# Editing a nanobody against a yam glutathione S-transferase

A lysine on one of the target's helices lies within reach of every CDR loop of the starting nanobody. The target is a glutathione S-transferase from Dioscorea zingiberensis, and the binder is a 121-residue VHH. All structures and binding effects here are model predictions, and experiments could show something different.

Target sequence: MGEKGVKLFGTWASPFSLRVELALKLKGVEYEFMDEDLQNKSQELLHYNPITKKIPVLVHNGKPLAESTVIVEYVDEAWPNGYRIMPQDPFEKAQARFWAHFIEDKCLKAVFPVYTSTGEELNKAVKEAQETLKALEKALEGKKFFGGETIGYLDIVAGWMPYLIRMTEELAGVTVVDAGTLPLLNAWFDDFLDVDVVKSSLPPKDKLYAFNRARREKLQSGQKAH

Starting binder: EVQLVESGGGLVQPGGSLRLSCAASGSNLIYGYKAWYRQAPGKGRELVAGISFIGKTEYADSVKGRFTISRDNAKNTLYLQMNSLRPEDTAVYYCAFNPRGSVRGKGPAYWGQGTLVTVSS

Backbone model:
Amino acid sequence: MGEKGVKLFGTWASPFSLRVELALKLKGVEYEFMDEDLQNKSQELLHYNPITKKIPVLVHNGKPLAESTVIVEYVDEAWPNGYRIMPQDPFEKAQARFWAHFIEDKCLKAVFPVYTSTGEELNKAVKEAQETLKALEKALEGKKFFGGETIGYLDIVAGWMPYLIRMTEELAGVTVVDAGTLPLLNAWFDDFLDVDVVKSSLPPKDKLYAFNRARREKLQSGQKAH
Amino acid sequence: EVQLVESGGGLVQPGGSLRLSCAASGSNLIYGYKAWYRQAPGKGRELVAGISFIGKTEYADSVKGRFTISRDNAKNTLYLQMNSLRPEDTAVYYCAFNPRGSVRGKGPAYWGQGTLVTVSS
Repeated sequence: MGEKGVKLFGTWASPFSLRVELALKLKGVEYEFMDEDLQNKSQELLHYNPITKKIPVLVHNGKPLAESTVIVEYVDEAWPNGYRIMPQDPFEKAQARFWAHFIEDKCLKAVFPVYTSTGEELNKAVKEAQETLKALEKALEGKKFFGGETIGYLDIVAGWMPYLIRMTEELAGVTVVDAGTLPLLNAWFDDFLDVDVVKSSLPPKDKLYAFNRARREKLQSGQKAH
Repeated sequence: EVQLVESGGGLVQPGGSLRLSCAASGSNLIYGYKAWYRQAPGKGRELVAGISFIGKTEYADSVKGRFTISRDNAKNTLYLQMNSLRPEDTAVYYCAFNPRGSVRGKGPAYWGQGTLVTVSS
């Protein structure tokens, strides 16, 4: 009997759900996608993740697991044959986890204000994002992908950047990543988006843009009132 | 900017065969759920056949044994081989793609424009 007990609770627009989908697809693992309405979360989702009530949630053989990076590591270990996501060398694995933490703790936090700010706060947010992203380029030196010749764990964790940073640039009318200031990430953006599993998995561009424009406007409404 | 373009429809006599093709651009079909749907005059759109990204197939009961779904990942193309055609197979046939796993509980994210198949004496 094959792997019939794999369900992924997520949303079509979530970059964190996408991390898990990329991992499962790279492993050749068939899964049922449970597309949640975060304004009206299903009883199944709330049952499986009562602690944070967030997506993504992977349910494997009835056992739930939350947090996208935790799930990606689990997927790599639970299906250990075939495509490898994590480095095997203990030091390289530890370095991959360090940079994944940097992406979650520093890069996401530095980029988010670019998405929400206007005026001089936007200009400051762009500069701070560029400084933080410059540090990340160290993990990409001498490589096509963070994983080397093929995408790996860090590429999956950072995978929101190539399309969401570009979308943020379009929405806010700024440039964050270009060949002059961030040449390695600029090249990686194109290379990552050209990977077959990524191309197959990205949400529809026009729908995602409309969704994020509306979300940005809601987040900015308090800033405009001041 | 994903586009799906069907071809291969036409007029055929009962018992005949047709092969439908669906060419994709703007994305690849490799890592998603691919399907053929059909819509007969005055009726709703129904699933005819689907294929998951790992190659598992499914068929509507009305076409099992007569229709075969297949894919060519290198050409970014989906096929439907239709044999032993019947007048009730007359419909507009649509190529569909869902990038989110193999679940078909919700409608596809992308649709082609359709190709007409007419089965008539």

Residues are numbered sequentially along each chain, not by an antibody scheme. The lysine is target Lys25. Around it, CDR1 meets the helix carrying target Asp196, CDR2 covers the loop around Glu30, and CDR3 reaches toward the strand carrying Phe33. Each trial edits the binder and is compared with the parent, the best design so far.

## Trial 1: Ser27Thr + Ala109Met

Ser27 in CDR1 hydrogen-bonds to the backbone of target Lys199, while Ala109 in CDR3 has no consistent contact. The pair is predicted to impair binding sharply. Met109 rests on target Pro204, but Thr27 loses the bond and only grazes target Ser200. Binder Asn28 also loses its bond to the target Asp196 backbone. Threonine's methyl may disturb CDR1, though neither edit is tested alone.

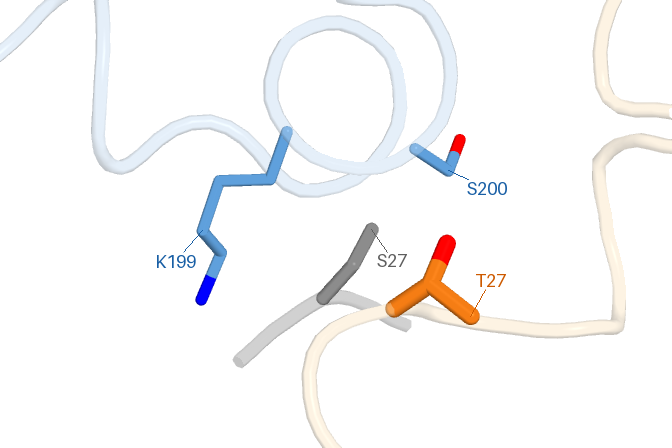
Ser27Thr near target Lys199 and Ser200, with the old side chain gray, the new one orange and target residues blue. Each close-up shows one of several predicted models, with close polar atoms joined by dashes; only those that persist from model to model count as bonds in the text.

## Trial 2: Tyr31Phe + Gly101Ser

Binder Tyr31 in CDR1 lies against target Lys25, Asp196 and Val197, and its backbone bonds to Lys25. The backbone of Gly101 in CDR3 bonds to the target's own Tyr31. This variant ranks worse. Phe31 keeps the packing but loses the Lys25 bond, and Ser101 bonds to the target Phe33 backbone instead. Both loops appear to shift, and either edit could be responsible.

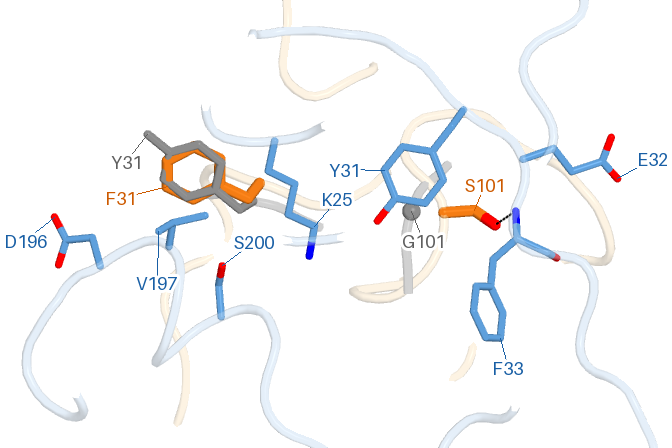
Tyr31Phe + Gly101Ser with target Lys25, Tyr31, Phe33, Asp196 and Val197.

## Trial 3: Arg100Pro + Tyr110Trp

In CDR3, Arg100 lies against target Trp12 and Phe33, and Tyr110 against Pro204. Together the edits are computed to be highly unfavorable. No reliable binding geometry emerges. Proline removes a long side chain and restricts the backbone, while tryptophan adds bulk, so either could displace the loop.

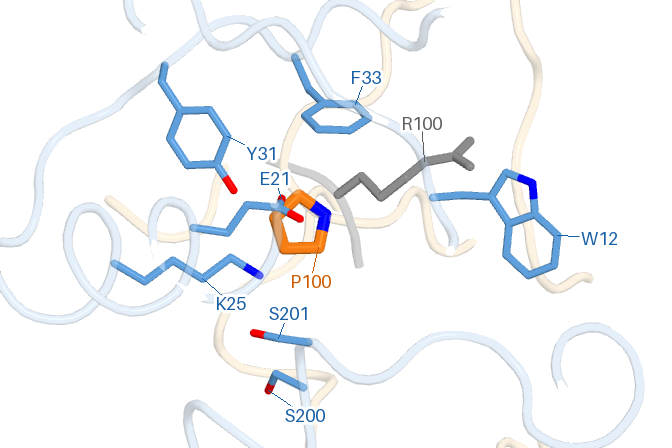
Arg100Pro overlaid on the parent's pose, near target Trp12, Glu21 and Phe33.

## Trial 4: Val103Thr

Val103 in CDR3 only brushes target Phe33. The edit is predicted to improve binding, and the variant becomes the parent. Thr103 settles against Phe33, and binder Arg100 gains a hydrogen bond to the target Ser201 backbone, although binder Lys106 loses its salt bridge to target Asp35. Threonine keeps valine's branched shape while adding a hydroxyl, which may suit a partly exposed strand edge.

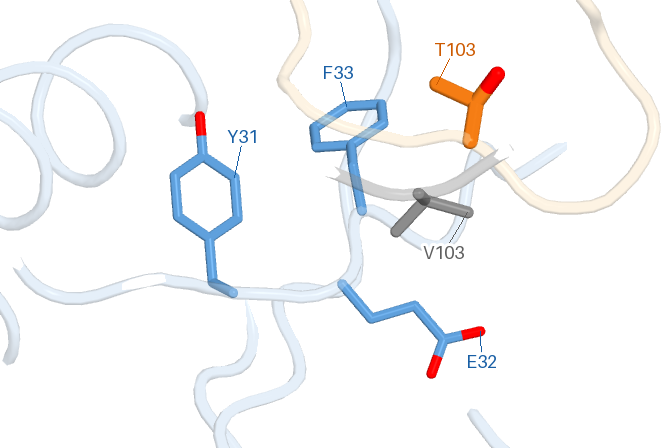
Val103Thr beside target Tyr31, Glu32 and Phe33.

## Trial 5: Lys56Phe

Lys56 in CDR2 forms a salt bridge with target Glu30 in the parent. With phenylalanine there, the design ranks far worse. The model cannot place the binder with confidence. A likely reason is that an aromatic ring offers the carboxylate neither a positive charge nor a hydrogen-bond donor.

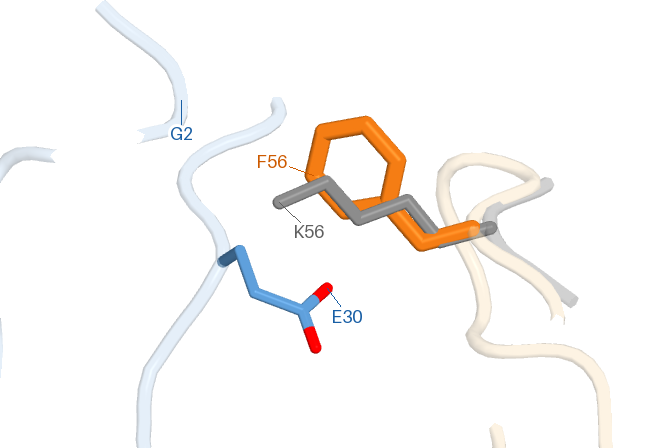
Lys56Phe with target Gly2 and Glu30.

## Trial 6: Tyr31Glu

Binder Tyr31 now lies against target Lys25, Asp196, Val197 and Ser200, with backbone hydrogen bonds to Lys25 and Ser200. The glutamate variant is predicted to bind much worse, and its docking is uncertain. Although Lys25 offers an opposite charge, glutamate gives up the ring's broad surface and would bring an acid close to Asp196.

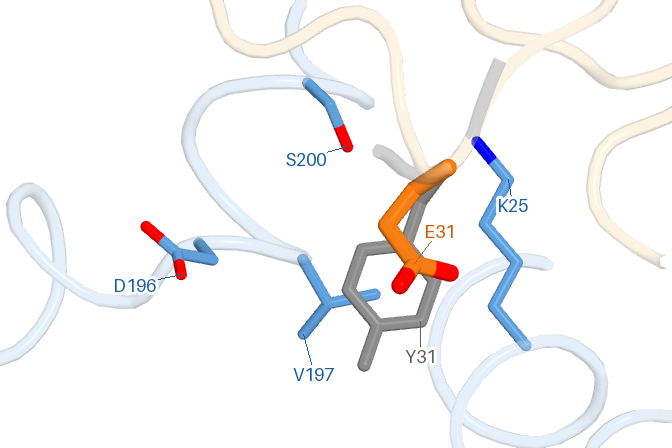
Tyr31Glu among target Lys25, Asp196, Val197 and Ser200.

## Trial 7: Tyr31Arg

Arginine replaces the same tyrosine, wedged between target Lys25 and the Asp196 helix. The change is computed to be strongly unfavorable, with no dependable pose. Arginine could in principle pair with Asp196, but it would also approach Lys25. The failure of both charges suggests that shape and packing matter more here than ion pairing.

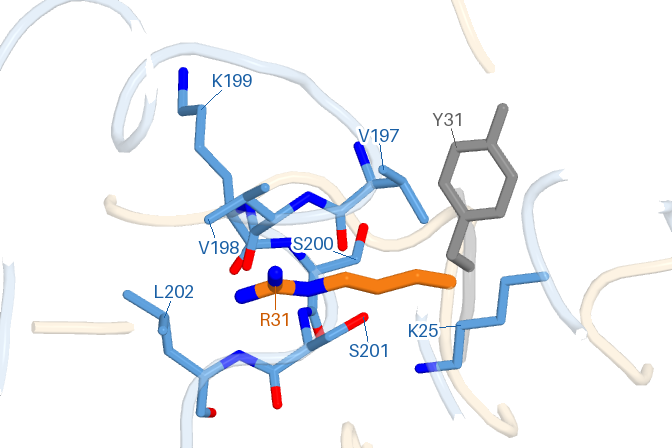
Tyr31Arg overlaid on the parent's pose, near target Lys25, Val197 and Ser200.

## Trial 8: Pro99Leu

Pro99 in CDR3 rests on target Ser201, and its backbone bonds to Lys25. Leucine is predicted to impair binding severely. The complex has no well-defined arrangement. Proline's ring probably holds the loop in a useful shape, which a larger, more flexible residue would not maintain.

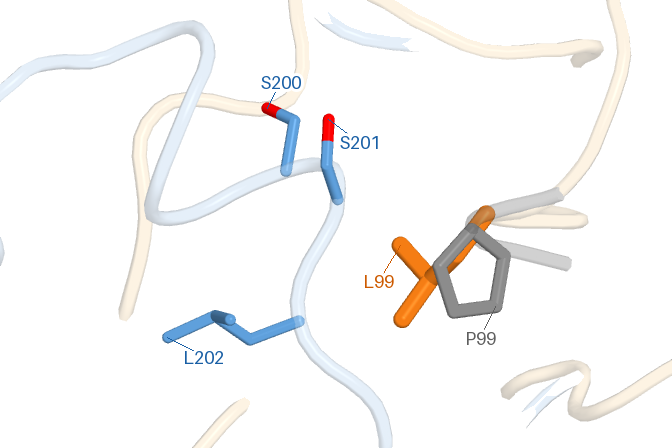
Pro99Leu beside target Ser200, Ser201 and Leu202.

## Trial 9: Tyr31Pro

Proline takes the place of binder Tyr31, whose ring covers target Val197 and whose backbone bonds to Lys25 and Ser200. The variant ranks far below the parent, and the binder finds no convincing placement. Proline lacks both the reach of tyrosine and a backbone NH, so packing and hydrogen bonding may suffer together.

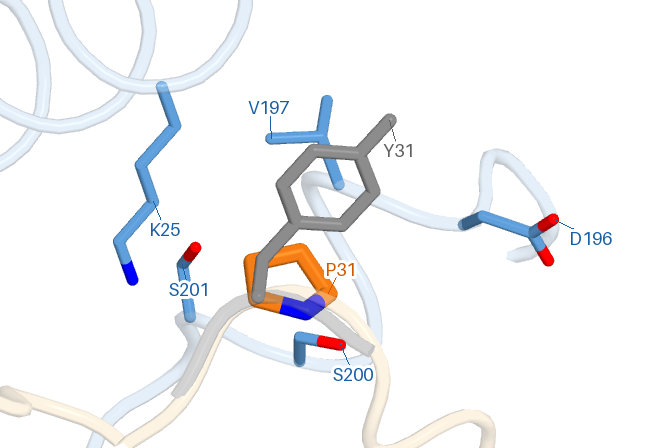
Tyr31Pro overlaid on the parent's pose, near target Lys25, Asp196, Val197 and Ser200.

## Trial 10: Ser102Arg

In the parent, Ser102 in CDR3 pairs backbone to backbone with target Phe33. The arginine variant is predicted to bind better and is carried forward. Arg102 keeps that bond, and no new contact accounts for the gain. Attraction to the neighboring target Glu32 is one possibility.

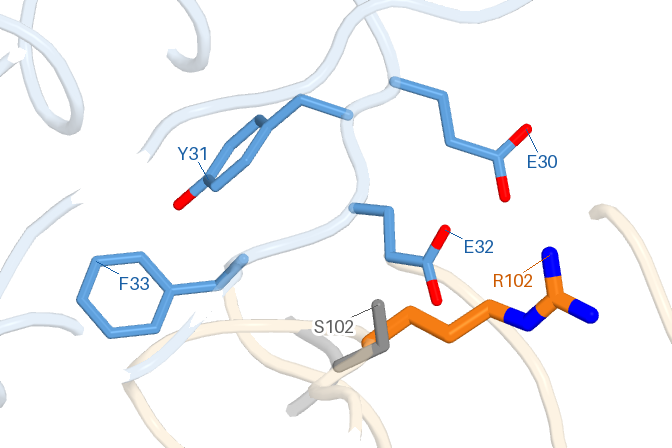
Ser102Arg alongside target Glu30, Tyr31, Glu32 and Phe33.

## Trial 11: Ile54Thr + Ala109Asp

Ile54 in CDR2 lies against target Gly28 and Glu30, while Ala109 still has no lasting contact. The combination is computed to be favorable and becomes the parent. Thr54 stays against Glu30 and adds a hydrogen bond to it, and Asp109 touches target Pro204. Binder Phe53 leaves Glu30, and binder Arg100 no longer sits near the like charge of target Lys25. A hydroxyl plausibly suits Glu30 better than hydrocarbon does, but the credit cannot be divided between the edits.

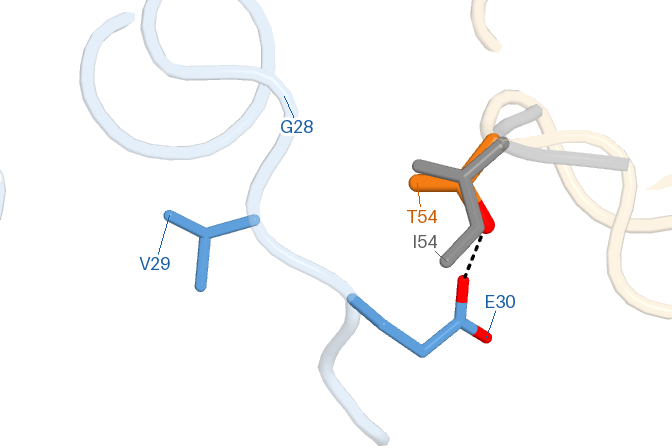
Ile54Thr beside target Gly28, Val29 and Glu30.

## Trial 12: Pro99His

Binder Pro99 still touches target Ser201 and bonds through its backbone to Lys25. Histidine ranks worse. It keeps those contacts and extends to target Leu202 and Pro203. However, binder Arg100 loses its salt bridge to target Glu21 and its bonds to target Tyr31 and Ser201. As with leucine, removing proline seems to alter the loop, here at its neighbor's expense.

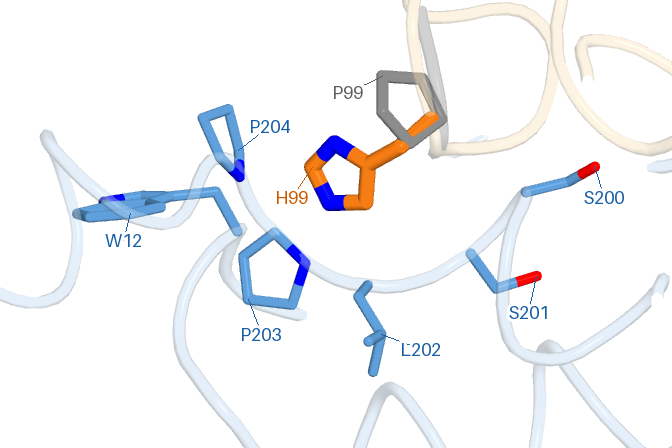
Pro99His near target Ser201, Leu202 and Pro203.

## Trial 13: Ser52Phe + Arg100Lys

Ser52 in CDR2 hydrogen-bonds to target Glu30. Arg100 lies against target Trp12 and Phe33, forms a salt bridge with Glu21, and bonds to Tyr31 and Ser201. The edits are predicted to impair binding greatly. Phe52 touches Glu30 without a hydrogen bond. Lys100 keeps the packing and the Tyr31 bond but loses the salt bridge and the Ser201 bond. Positive charge alone may not replace arginine's broad guanidinium group, though Phe52 could also explain the drop.

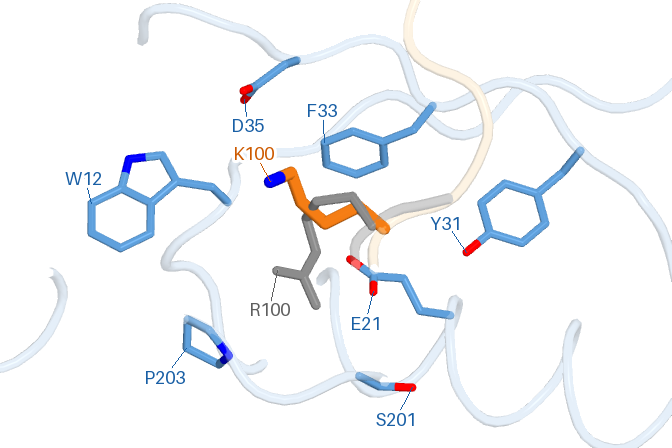
Arg100Lys with target Trp12, Glu21, Phe33 and Ser201.

## Trial 14: Asn28Ile + Arg100His

Asn28 in CDR1 hydrogen-bonds to target Asp196 and Ser200, and Arg100 spans target Trp12, Glu21, Phe33 and Ser201. Predicted binding is far worse. Ile28 touches target Lys199 and retains only its backbone bond to Ser200. His100 keeps the packing and hydrogen-bonds to Glu21, but the salt bridge and the bonds to target Tyr31 and Ser201 disappear. Each edit strips away polar contacts, so both may contribute.

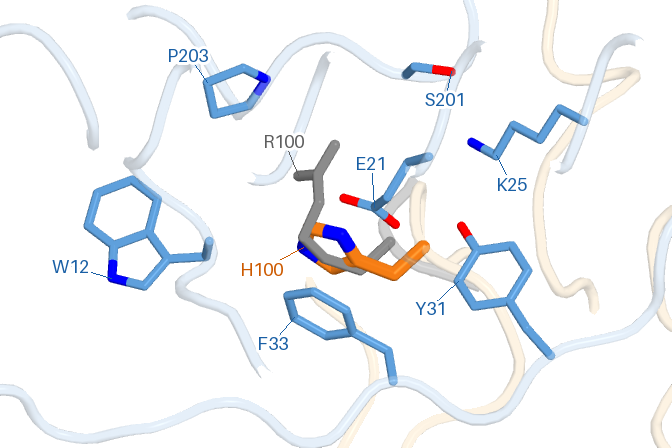
Arg100His with target Trp12, Glu21, Phe33 and Ser201.

## Trial 15: Tyr31Trp

Tryptophan replaces binder Tyr31 against target Lys25, Asp196, Val197 and Ser200. The edit is computed to be very unfavorable. Trp31 touches the same residues but loses the backbone bond to Ser200. Binder Asn28 loses bonds to that helix too, and binder Ile30 leaves target Asp196. The larger ring probably nudges CDR1 out of place.

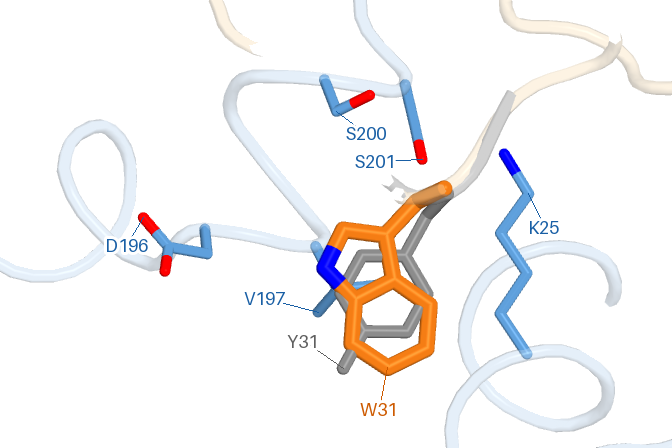
Tyr31Trp among target Lys25, Asp196, Val197 and Ser200.

## Trial 16: Tyr31Met

Methionine replaces binder Tyr31, which bridges target Lys25 and the Asp196 helix. The design ranks much worse. Met31 retains Lys25 and Val197 but loses Asp196 and Ser200, and binder Asn28 again gives up hydrogen bonds. Taken with the other replacements, this suggests that tyrosine's particular size and shape support the surrounding loop.

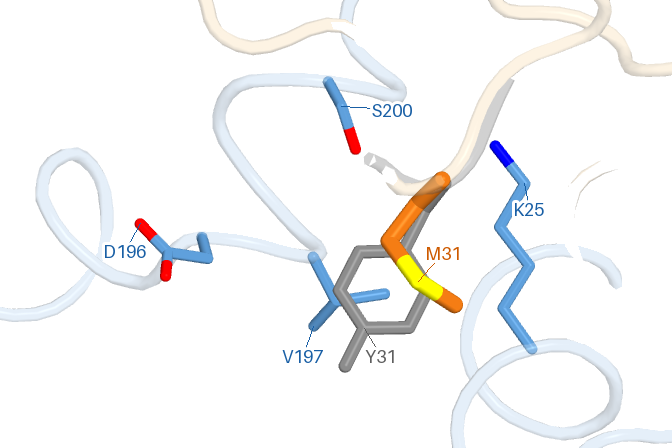
Tyr31Met among target Lys25, Asp196, Val197 and Ser200.

## The resulting design

The best design comes from trial 11 and carries Ile54Thr + Ser102Arg + Val103Thr + Ala109Asp. It is predicted to bind far better than the start, with a confidently modelled interface.

Final binder: EVQLVESGGGLVQPGGSLRLSCAASGSNLIYGYKAWYRQAPGKGRELVAGISFTGKTEYADSVKGRFTISRDNAKNTLYLQMNSLRPEDTAVYYCAFNPRGRTRGKGPDYWGQGTLVTVSS

In this model, binder Arg102 forms a salt bridge with target Glu32, binder Arg104 with target Glu32 and Glu44, and binder Lys106 once more with target Asp35. Binder Lys56 touches target Glu30 without its earlier salt bridge.

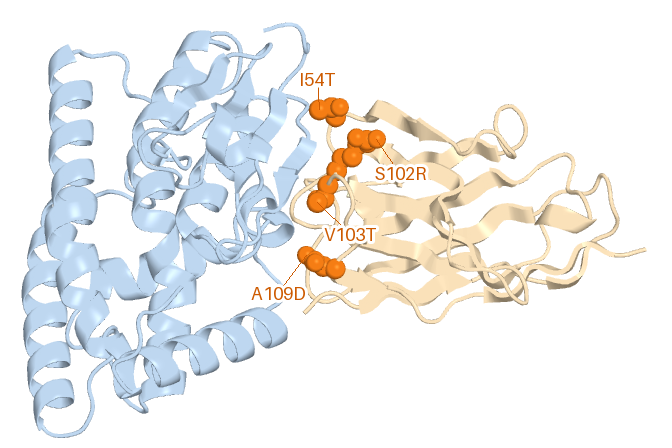
The whole final complex, with the target pale blue, the binder pale orange and side chains that differ from the start as orange spheres.

## What the predictions favor for this target

Between target Lys25 and the Asp196 helix, the predictions favor tyrosine at binder position 31. Charged residues, proline, methionine and tryptophan all fare far worse, and phenylalanine fares worse in a paired edit. Nearby, binder Ser27 and Asn28 supply hydrogen bonds worth preserving, although neither is edited alone.

In CDR3, the predictions favor Pro99 followed by Arg100, which packs against target Trp12 and Phe33 while pairing with Glu21. The evidence for Arg100 comes only from paired edits. Along the target strand carrying Glu32 and Phe33, arginine at binder position 102 and threonine at 103 each improve predicted binding.

Around target Glu30, the favored side chains are polar or positive: binder Ser52, Thr54 and Lys56. Thr54 arrives together with Asp109, so their separate value is unknown. The changes to avoid are aromatic rings in place of Glu30's polar partners, and edits that add surface contact while breaking the hydrogen bonds of Asn28 or Arg100.